A lone cysteine sits on a helix of this target, a bacterial helix-turn-helix transcriptional regulator, at the edge of a surface rich in leucines and isoleucines. Here we follow a 68-residue, three-helix minibinder against that surface.

Target sequence: MFAALGDATRLSLLTKLCAGQPQSISELAKGSNLSQQAITQHLRVLESAGVVRSTRAGRESLFEFEVEPIEQIKTYLDRVSEQWDQALARLKSFVED

Starting binder: SKEEIKKLLEFIEKLAEIIIEKAGDDEEAKRFMRSLVEEAKEKEEEGDENELLALAAYAFLIFLEANN

Here is the predicted structure of the unmutated complex.
């Protein structure tokens, strides 16, 4: 379950992608100790999870951050949280009467 | 915006709660998630929306693995 928790490379890649424009593997690998092959492997994990997408620009693939899965889950969690708050407010009002 | 930054922090906190509950006896995982929430609070205070979004995506990846 938590083997991925120690993988700081994926967080670093997400940080670069969230801060900028679509980037190639060579651009994402700049300043890294990892090979381009290792960077590609991490990007495919991120892509399979839906938080990154790739598009073809000539011979290269460009990678960019995909926000939609996060927005979808955030909307769901906000809805559930609002329902809990409303239920607790009703219970609190009833007890104080 | 400050509202969106605040909502991103709330998102990370709620995902961390779920992950910690699912972690059972894995105290390393719980400690890691609590540390991630503390880093997210720091980025929220600094107003660094892009770094907070990267942390949110990272927490989401962990959430997906916890639910597979």
């Amino acid at each position: 379950m938590f083997a991925a928790l120690g993988d700081a490379t994926r967080l670093s890649l997400l940080t670069k992608l969230c801060a900028g424009q679509p980037q190639s593997i060579s651009e994402l690998a700049k300043g890294s100790n990892l090979s381009q092959q290792a960077i590609t492997q991490h990007l495919r994990v991120l892509e399979s999870a839906g938080v990154v997408r790739s598009t073809r620009a000539g011979r290269e693939s460009l990678f960019e951050f995909e926000v939609e899965p996060i927005e979808q889950i955030k909307t769901y969690l906000d809805r559930v949280s609002e329902q809990w708050d409303q239920a607790l407010a009703r219970l609190k009002s009833f007890v104080e009467d | 915006s400050k509202e969106e930054i605040k909502k991103l922090l709330e998102f990370i906190e709620k995902l961390a709660e779920i992950i910690i509950e699912k972690a059972g006896d894995d105290e390393e995982a719980k400690r890691f998630m609590r540390s991630l929430v503390e880093e997210a609070k720091e980025k929220e205070e600094e107003g660094d929306e892009n770094e907070l979004l990267a942390l949110a995506a990272y927490a989401f990846l962990i959430f997906l693995e916890a639910n597979n």

Every structure and every change in binding described here is computed, not measured.

At the start, the binder's third helix lies across the target's L11, L14, C18 and F65, while its first helix meets the target's I73, K74 and L77. Each mutant is made from the best design so far and compared with it. Substitutions are always in the binder.

Is predicted binding diminished in the A23I/F60Y mutant?

Result: No, it is enhanced, and both substitutions are carried forward. In the first helix, I23 meets the target's F2 as alanine did, while the binder's I19 loses that contact. In the third, Y60 keeps the target's V51, P69 and I73 but lets go of I70. A larger nonpolar group beside F2 may help, as may the new hydroxyl; the pair cannot be separated.

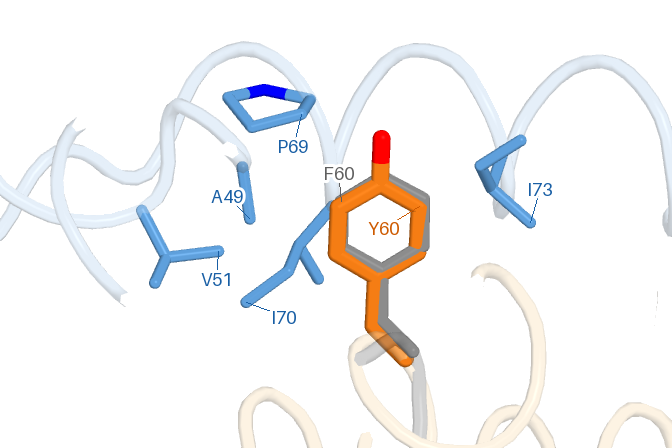
F60Y near the target's V51, P69, I70 and I73, with the old side chain gray, the new one orange and target residues blue. In every panel, a dashed line is a polar contact in that particular model; some don't hold up in repeat predictions, and the text doesn't count them.

Does L53V/A54M improve the modelled fit to the target?

Result: No, predicted binding worsens sharply, and the model finds no convincing placement for the binder. In the third helix, L53 normally rests on the target's C18 and F65, and A54 on its L14, T15 and C18. Valine may reach too little, or methionine may crowd a space suited to a methyl group.

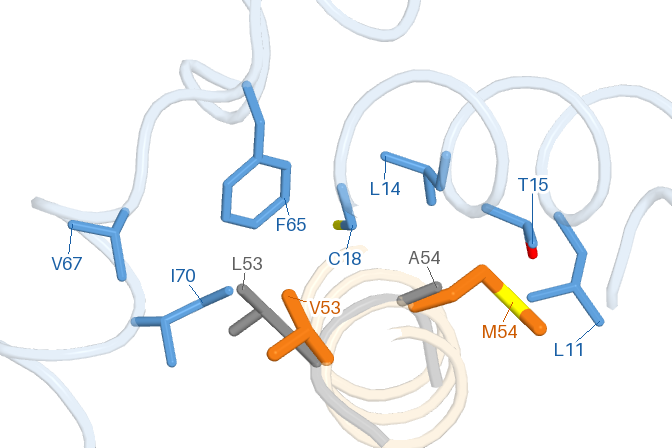
L53V/A54M laid onto the earlier design's pose, near the target's L14, T15, C18 and F65.

Can the K14N mutant out-bind the best design so far?

Result: No, it roughly ties in the prediction, and K14 stays. This first-helix lysine lies against the target's L77 and S81 and forms a salt bridge with its D78. Asparagine only grazes L77. The bridge apparently adds little, as is common for charge pairs exposed to water.

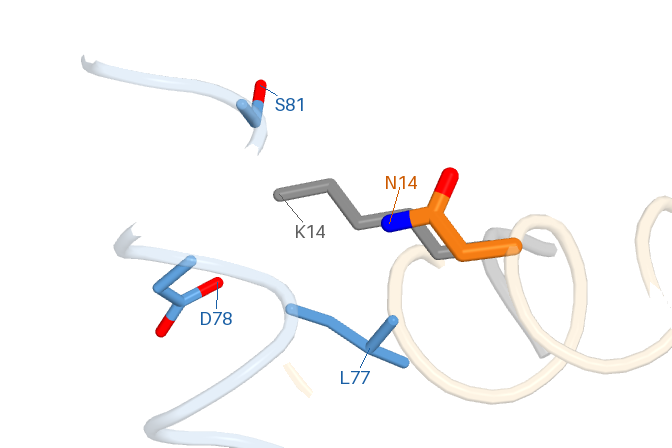
K14N beside the target's L77, D78 and S81.

Should we expect N50W/Y58V to boost binding?

Result: No, expect a steep decline, with no reliable bound structure. In the third helix, N50 touches the target's C18 and A19, while Y58 covers its G6 and L11 and hydrogen-bonds to the backbone of its D7. Valine cannot make that bond, and tryptophan adds considerable bulk at 50. Either could be responsible.

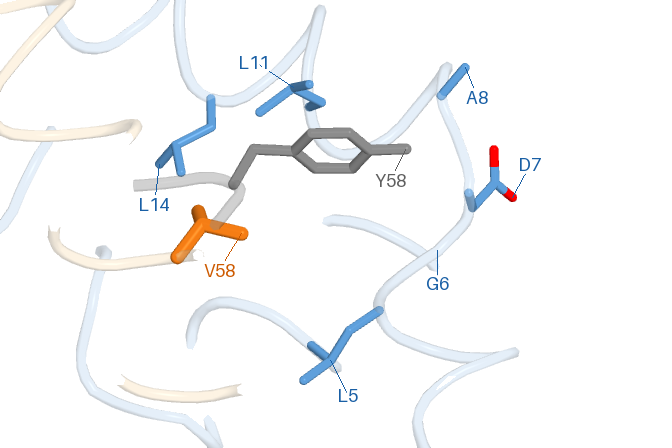
Y58V near the target's G6, D7 and L11.

Is F32L harmful or helpful to predicted binding?

Result: Neither, apparently, so F32 is kept. The ring reaches from the second helix to the target's L5, whereas leucine makes no consistent contact. That touch seems dispensable in this design.

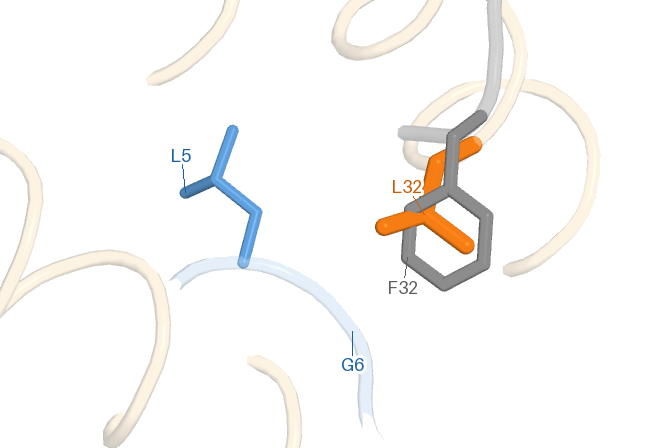
F32L beside the target's L5 and G6.

Should we expect I23E/E65W to leave binding intact, or change it?

Result: Change it, much for the worse; the modelled arrangement becomes uncertain. Glutamate puts a charge where I23 met the target's nonpolar F2, and tryptophan removes the third helix's salt bridge from E65 to the target's R10. Both are plausible costs, and their shares are unknown.

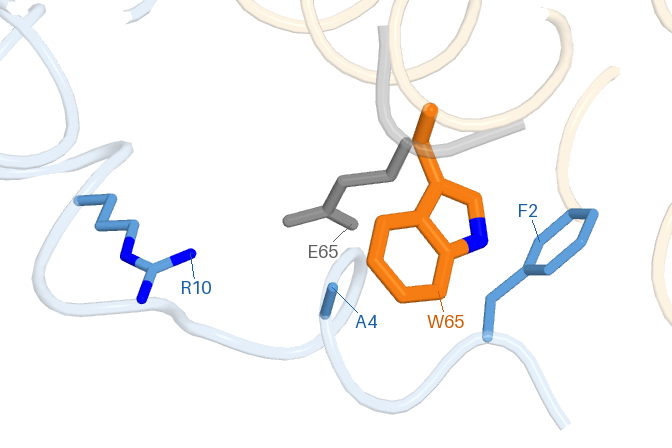
E65W near the target's F2, A4 and R10.

Is predicted binding diminished in the K7L/Y58P mutant?

Result: Yes, greatly, and no trustworthy complex emerges. K7, in the first helix, only brushes the target's K74, so suspicion falls on proline. It gives up the ring and the hydrogen bond to the target's D7, and tends to kink a helix. Still, neither substitution is tested alone.

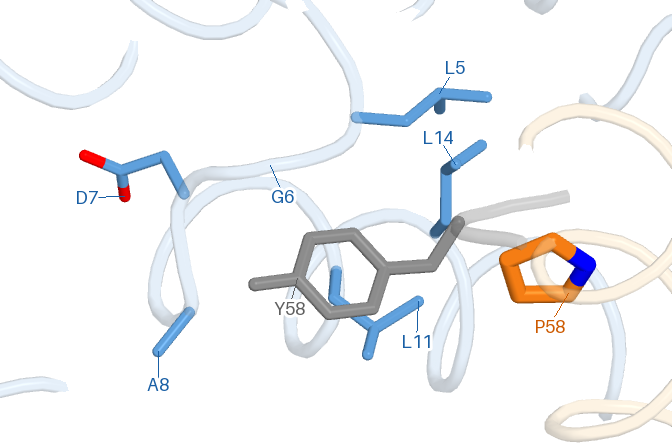
Y58P near the target's G6, D7 and L11.

Does L53K/Y60F improve the modelled fit?

Result: No, predicted binding is far worse, and the binder has no well-defined position. Lysine brings a charge to the target's C18 and F65, where leucine offered a nonpolar surface. Position 60 loses its hydroxyl, but the starting design docked with phenylalanine there, making lysine the likelier cause of the lost placement.

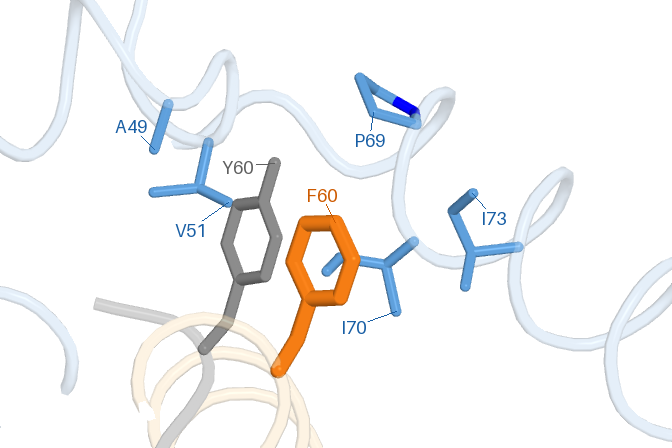
Y60F near the target's V51, P69, I70 and I73.

Can Y60E out-bind the best design so far?

Result: No, it is predicted to fall far short, and the model cannot settle on a complex. Here a single substitution is responsible. Y60 lies on the target's V51, P69 and I73, all nonpolar. Glutamate offers less surface and a charge that would probably be costly to bury there.

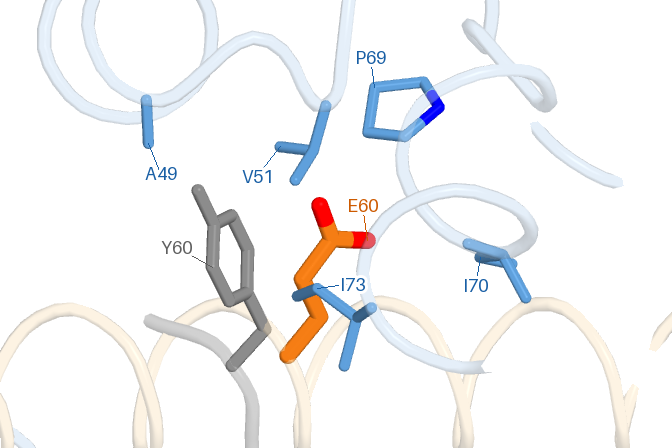
Y60E near the target's V51, P69, I70 and I73.

Should we expect L15M to boost binding?

Result: Yes, a boost is predicted, and M15 joins the design. Leucine at this first-helix position just skims the target's L77; methionine skims both I73 and L77. Elsewhere, the binder's I62 gains contact with the target's G6. A longer, flexible side chain may let the helices settle better, though such light contacts hardly explain the gain.

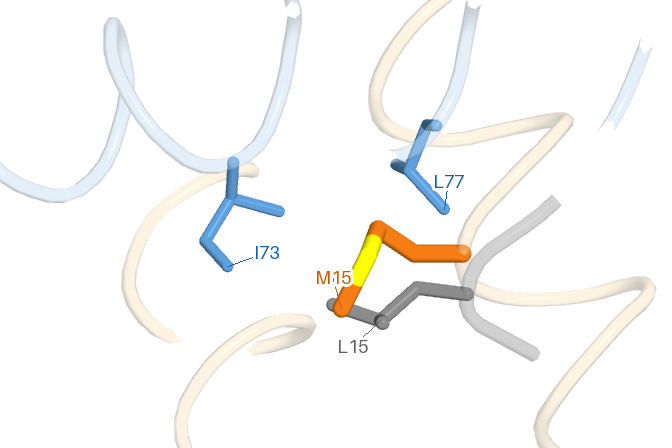
L15M beside the target's I73 and L77.

Is K7Q/L53I harmful or helpful to predicted binding?

Result: Very harmful, apparently, leaving no dependable binding geometry. K7 has only a marginal contact with the target's K74, while L53 sits on its C18 and F65. Isoleucine matches leucine in size but branches nearer the backbone, so shape may matter here. Valine, lysine and isoleucine at 53 all accompany large losses, though always with a second substitution.

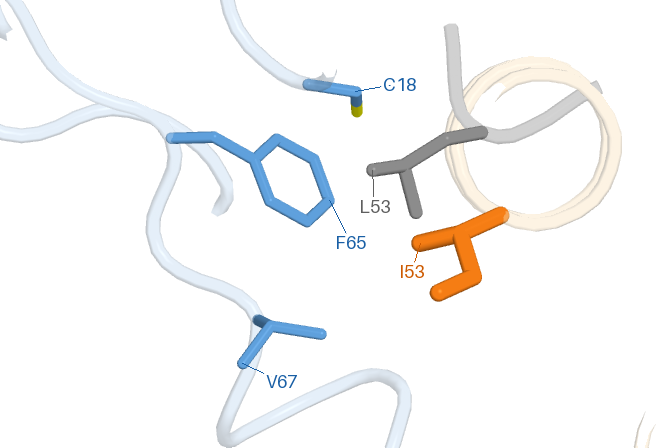
L53I near the target's C18, F65 and V67.

Should we expect F11L to leave binding intact, or change it?

Result: Change it, for the better, so L11 is adopted. The first-helix phenylalanine spans the target's I70, I73, K74 and L77; leucine keeps only I73 and K74. Meanwhile the binder's F63 gains the target's I73 and its F32 gains G6, although its A29 loses the target's L5 and its Y58 packs less against G6 and D7. The smaller side chain may allow a better overall seating.

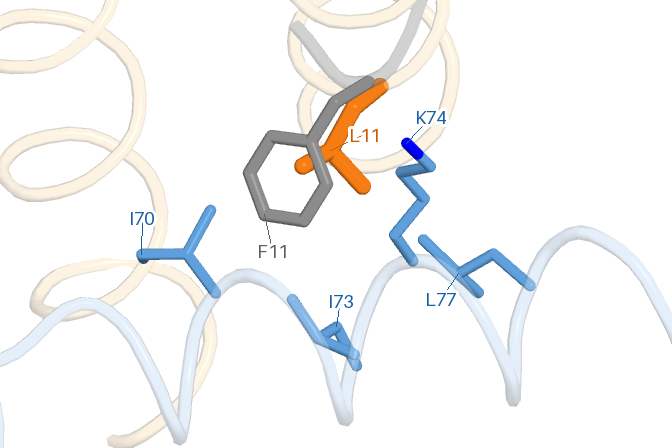
F11L near the target's I70, I73, K74 and L77.

Is predicted binding diminished in the F32Y/L55F mutant?

Result: No, it is enhanced, and both are kept. Each retains its partners: the target's L5 and G6 for Y32, and the target's L11 for F55 in the third helix. The binder's M33 now reaches the target's L5, and Y58 settles back against its G6 and D7. Larger side chains may fill this region better, but neither earns the credit alone.

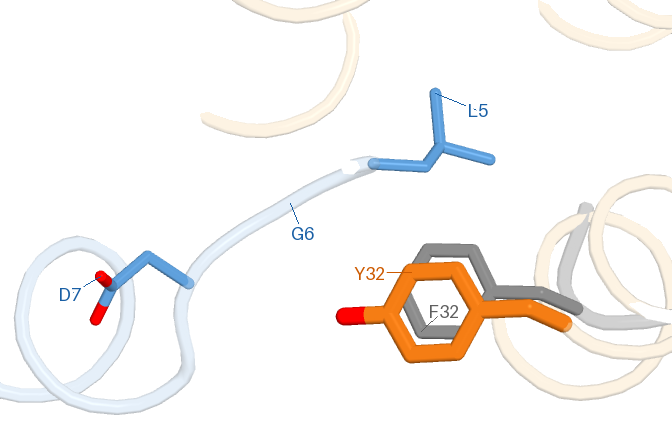
F32Y beside the target's L5, G6 and D7.

Does Y58I improve the modelled fit?

Result: No, predicted binding worsens. Isoleucine keeps the target's G6 and L11 and adds R10 and L14, but loses D7 and its backbone hydrogen bond. The binder's Y32 gains a bond to the target's G6 backbone, yet it and M33 leave the target's L5, and A54 leaves the target's C18. Together with the valine and proline mutants, this suggests that tyrosine's ring and hydroxyl are hard to replace.

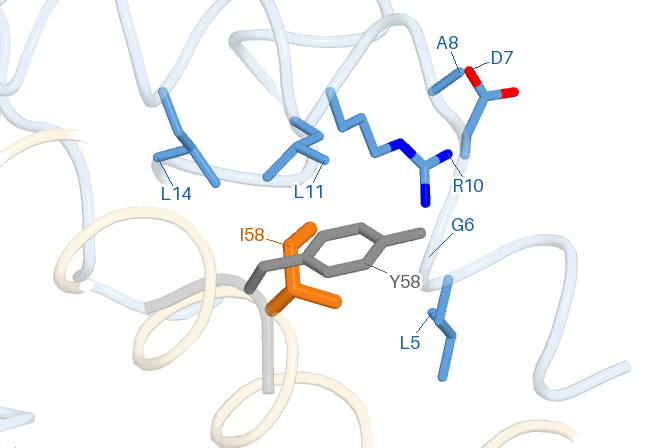
Y58I among the target's G6, D7, R10, L11 and L14.

Can D26Y/L64E out-bind the best design so far?

Result: No, it falls short in the prediction. In a binder loop, D26 scarcely reaches the target's F2, whereas tyrosine lies against both M1 and F2. In the third helix, glutamate gives up L64's contact with the target's A49. That loss may outweigh anything gained at the target's probably mobile tip, though the effects are not separated.

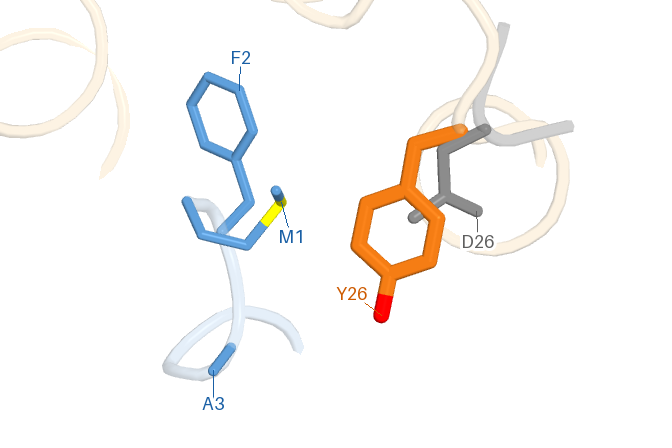
D26Y beside the target's M1, F2 and A3.

Should we expect F55I/Y60F to boost binding?

Result: No, expect a large decline. I55 only grazes the target's L11, which F55 covered. F60 keeps all of tyrosine's current partners, the target's V51, P69, I70 and I73. The binder's E51 gains a hydrogen bond to the target's T15, while Y58 loses the target's G6. Thinner packing at 55 or the missing hydroxyl could matter, but the contacts do not fully explain so large a drop.

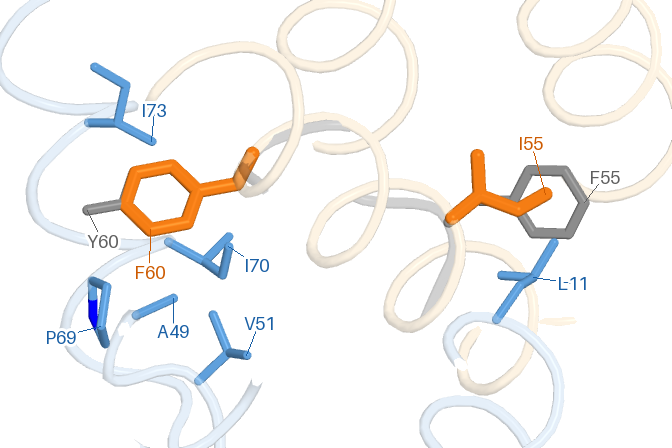
F55I/Y60F near the target's L11, V51, P69, I70 and I73.

Is L11F/A29L harmful or helpful to predicted binding?

Result: Harmful, apparently. F11 regains the target's I70 and L77, and L29, in the second helix, trades alanine's faint touch on the target's L5 for contact with F2. But the binder's M15, I23 and M33 lose the target's I73, F2 and L5, respectively. Its E4 pairs with the target's K74 while nearing the like-charged E71. The decline fits the earlier preference for leucine at 11, though A29L may contribute.

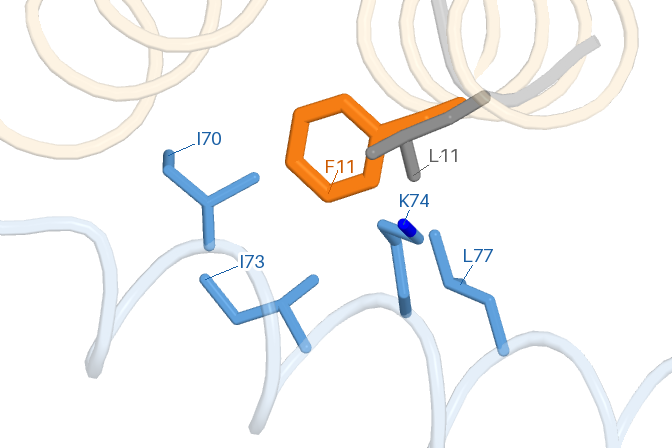
L11F near the target's I70, I73, K74 and L77.

Should we expect Y32L/Y60I to leave binding intact, or change it?

Result: Change it, greatly for the worse. L32 keeps the target's L5 but loses G6, while I60 touches the same residues as tyrosine. The binder's A56 gains the target's I70, but its K7, A54 and Y58 lose packing against the target's K74, C18 and D7. Leucine at 32 was tolerated in an earlier design, which hints that the ring at 60 matters more, without proving it.

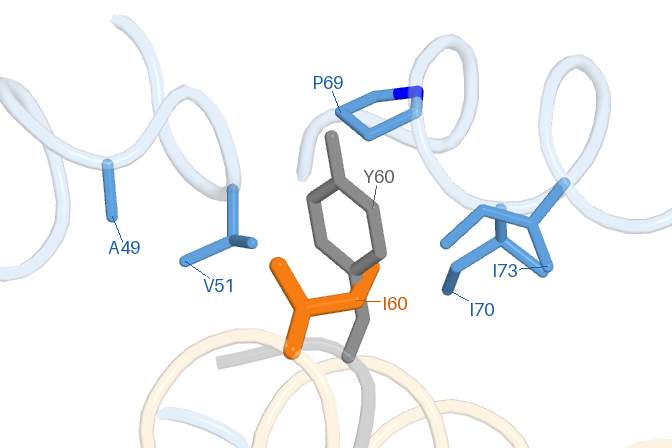
Y60I near the target's V51, P69, I70 and I73.

The best design overall carries F11L/L15M/A23I/F32Y/L55F/F60Y. Its predicted binding is far better than the starting design's, and its interface is modelled with confidence.

Final binder: SKEEIKKLLELIEKMAEIIIEKIGDDEEAKRYMRSLVEEAKEKEEEGDENELLAFAAYAYLIFLEANN

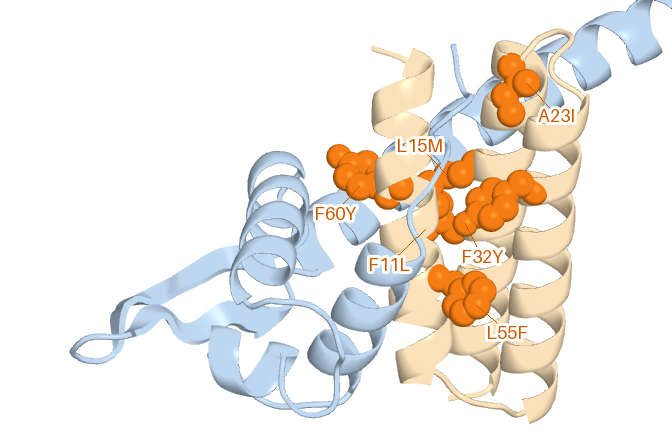
The whole final complex, with the target pale blue, the binder pale orange and side chains that differ from the start as orange spheres.

What does this target want? The predictions favor a largely nonpolar third helix carrying two tyrosines. The binder's Y58 covers the target's L11 and bonds to its D7 backbone, while Y60 lies over the target's V51, P69, I70 and I73. On evidence from paired substitutions, they also favor leucine at 53 and a small residue at 54 beside the target's C18, phenylalanine at 55 against its L11, and leucine at 64 against its A49.

On the first helix, the predictions prefer leucine to phenylalanine at 11 and methionine to leucine at 15, both facing the target's I73. I23 and Y32 suit the target's F2, L5 and G6, though each arrives with a partner substitution. The salt bridge from K14 appears optional.

The predictions argue against charge on the nonpolar patches, most clearly at 60, and against giving up tyrosine at 58. Proline within the third helix and beta-branched residues at 53, 55 or 60 also look risky. Finally, a side chain that touches more of the target is not necessarily favored, especially when other contacts are lost along the way.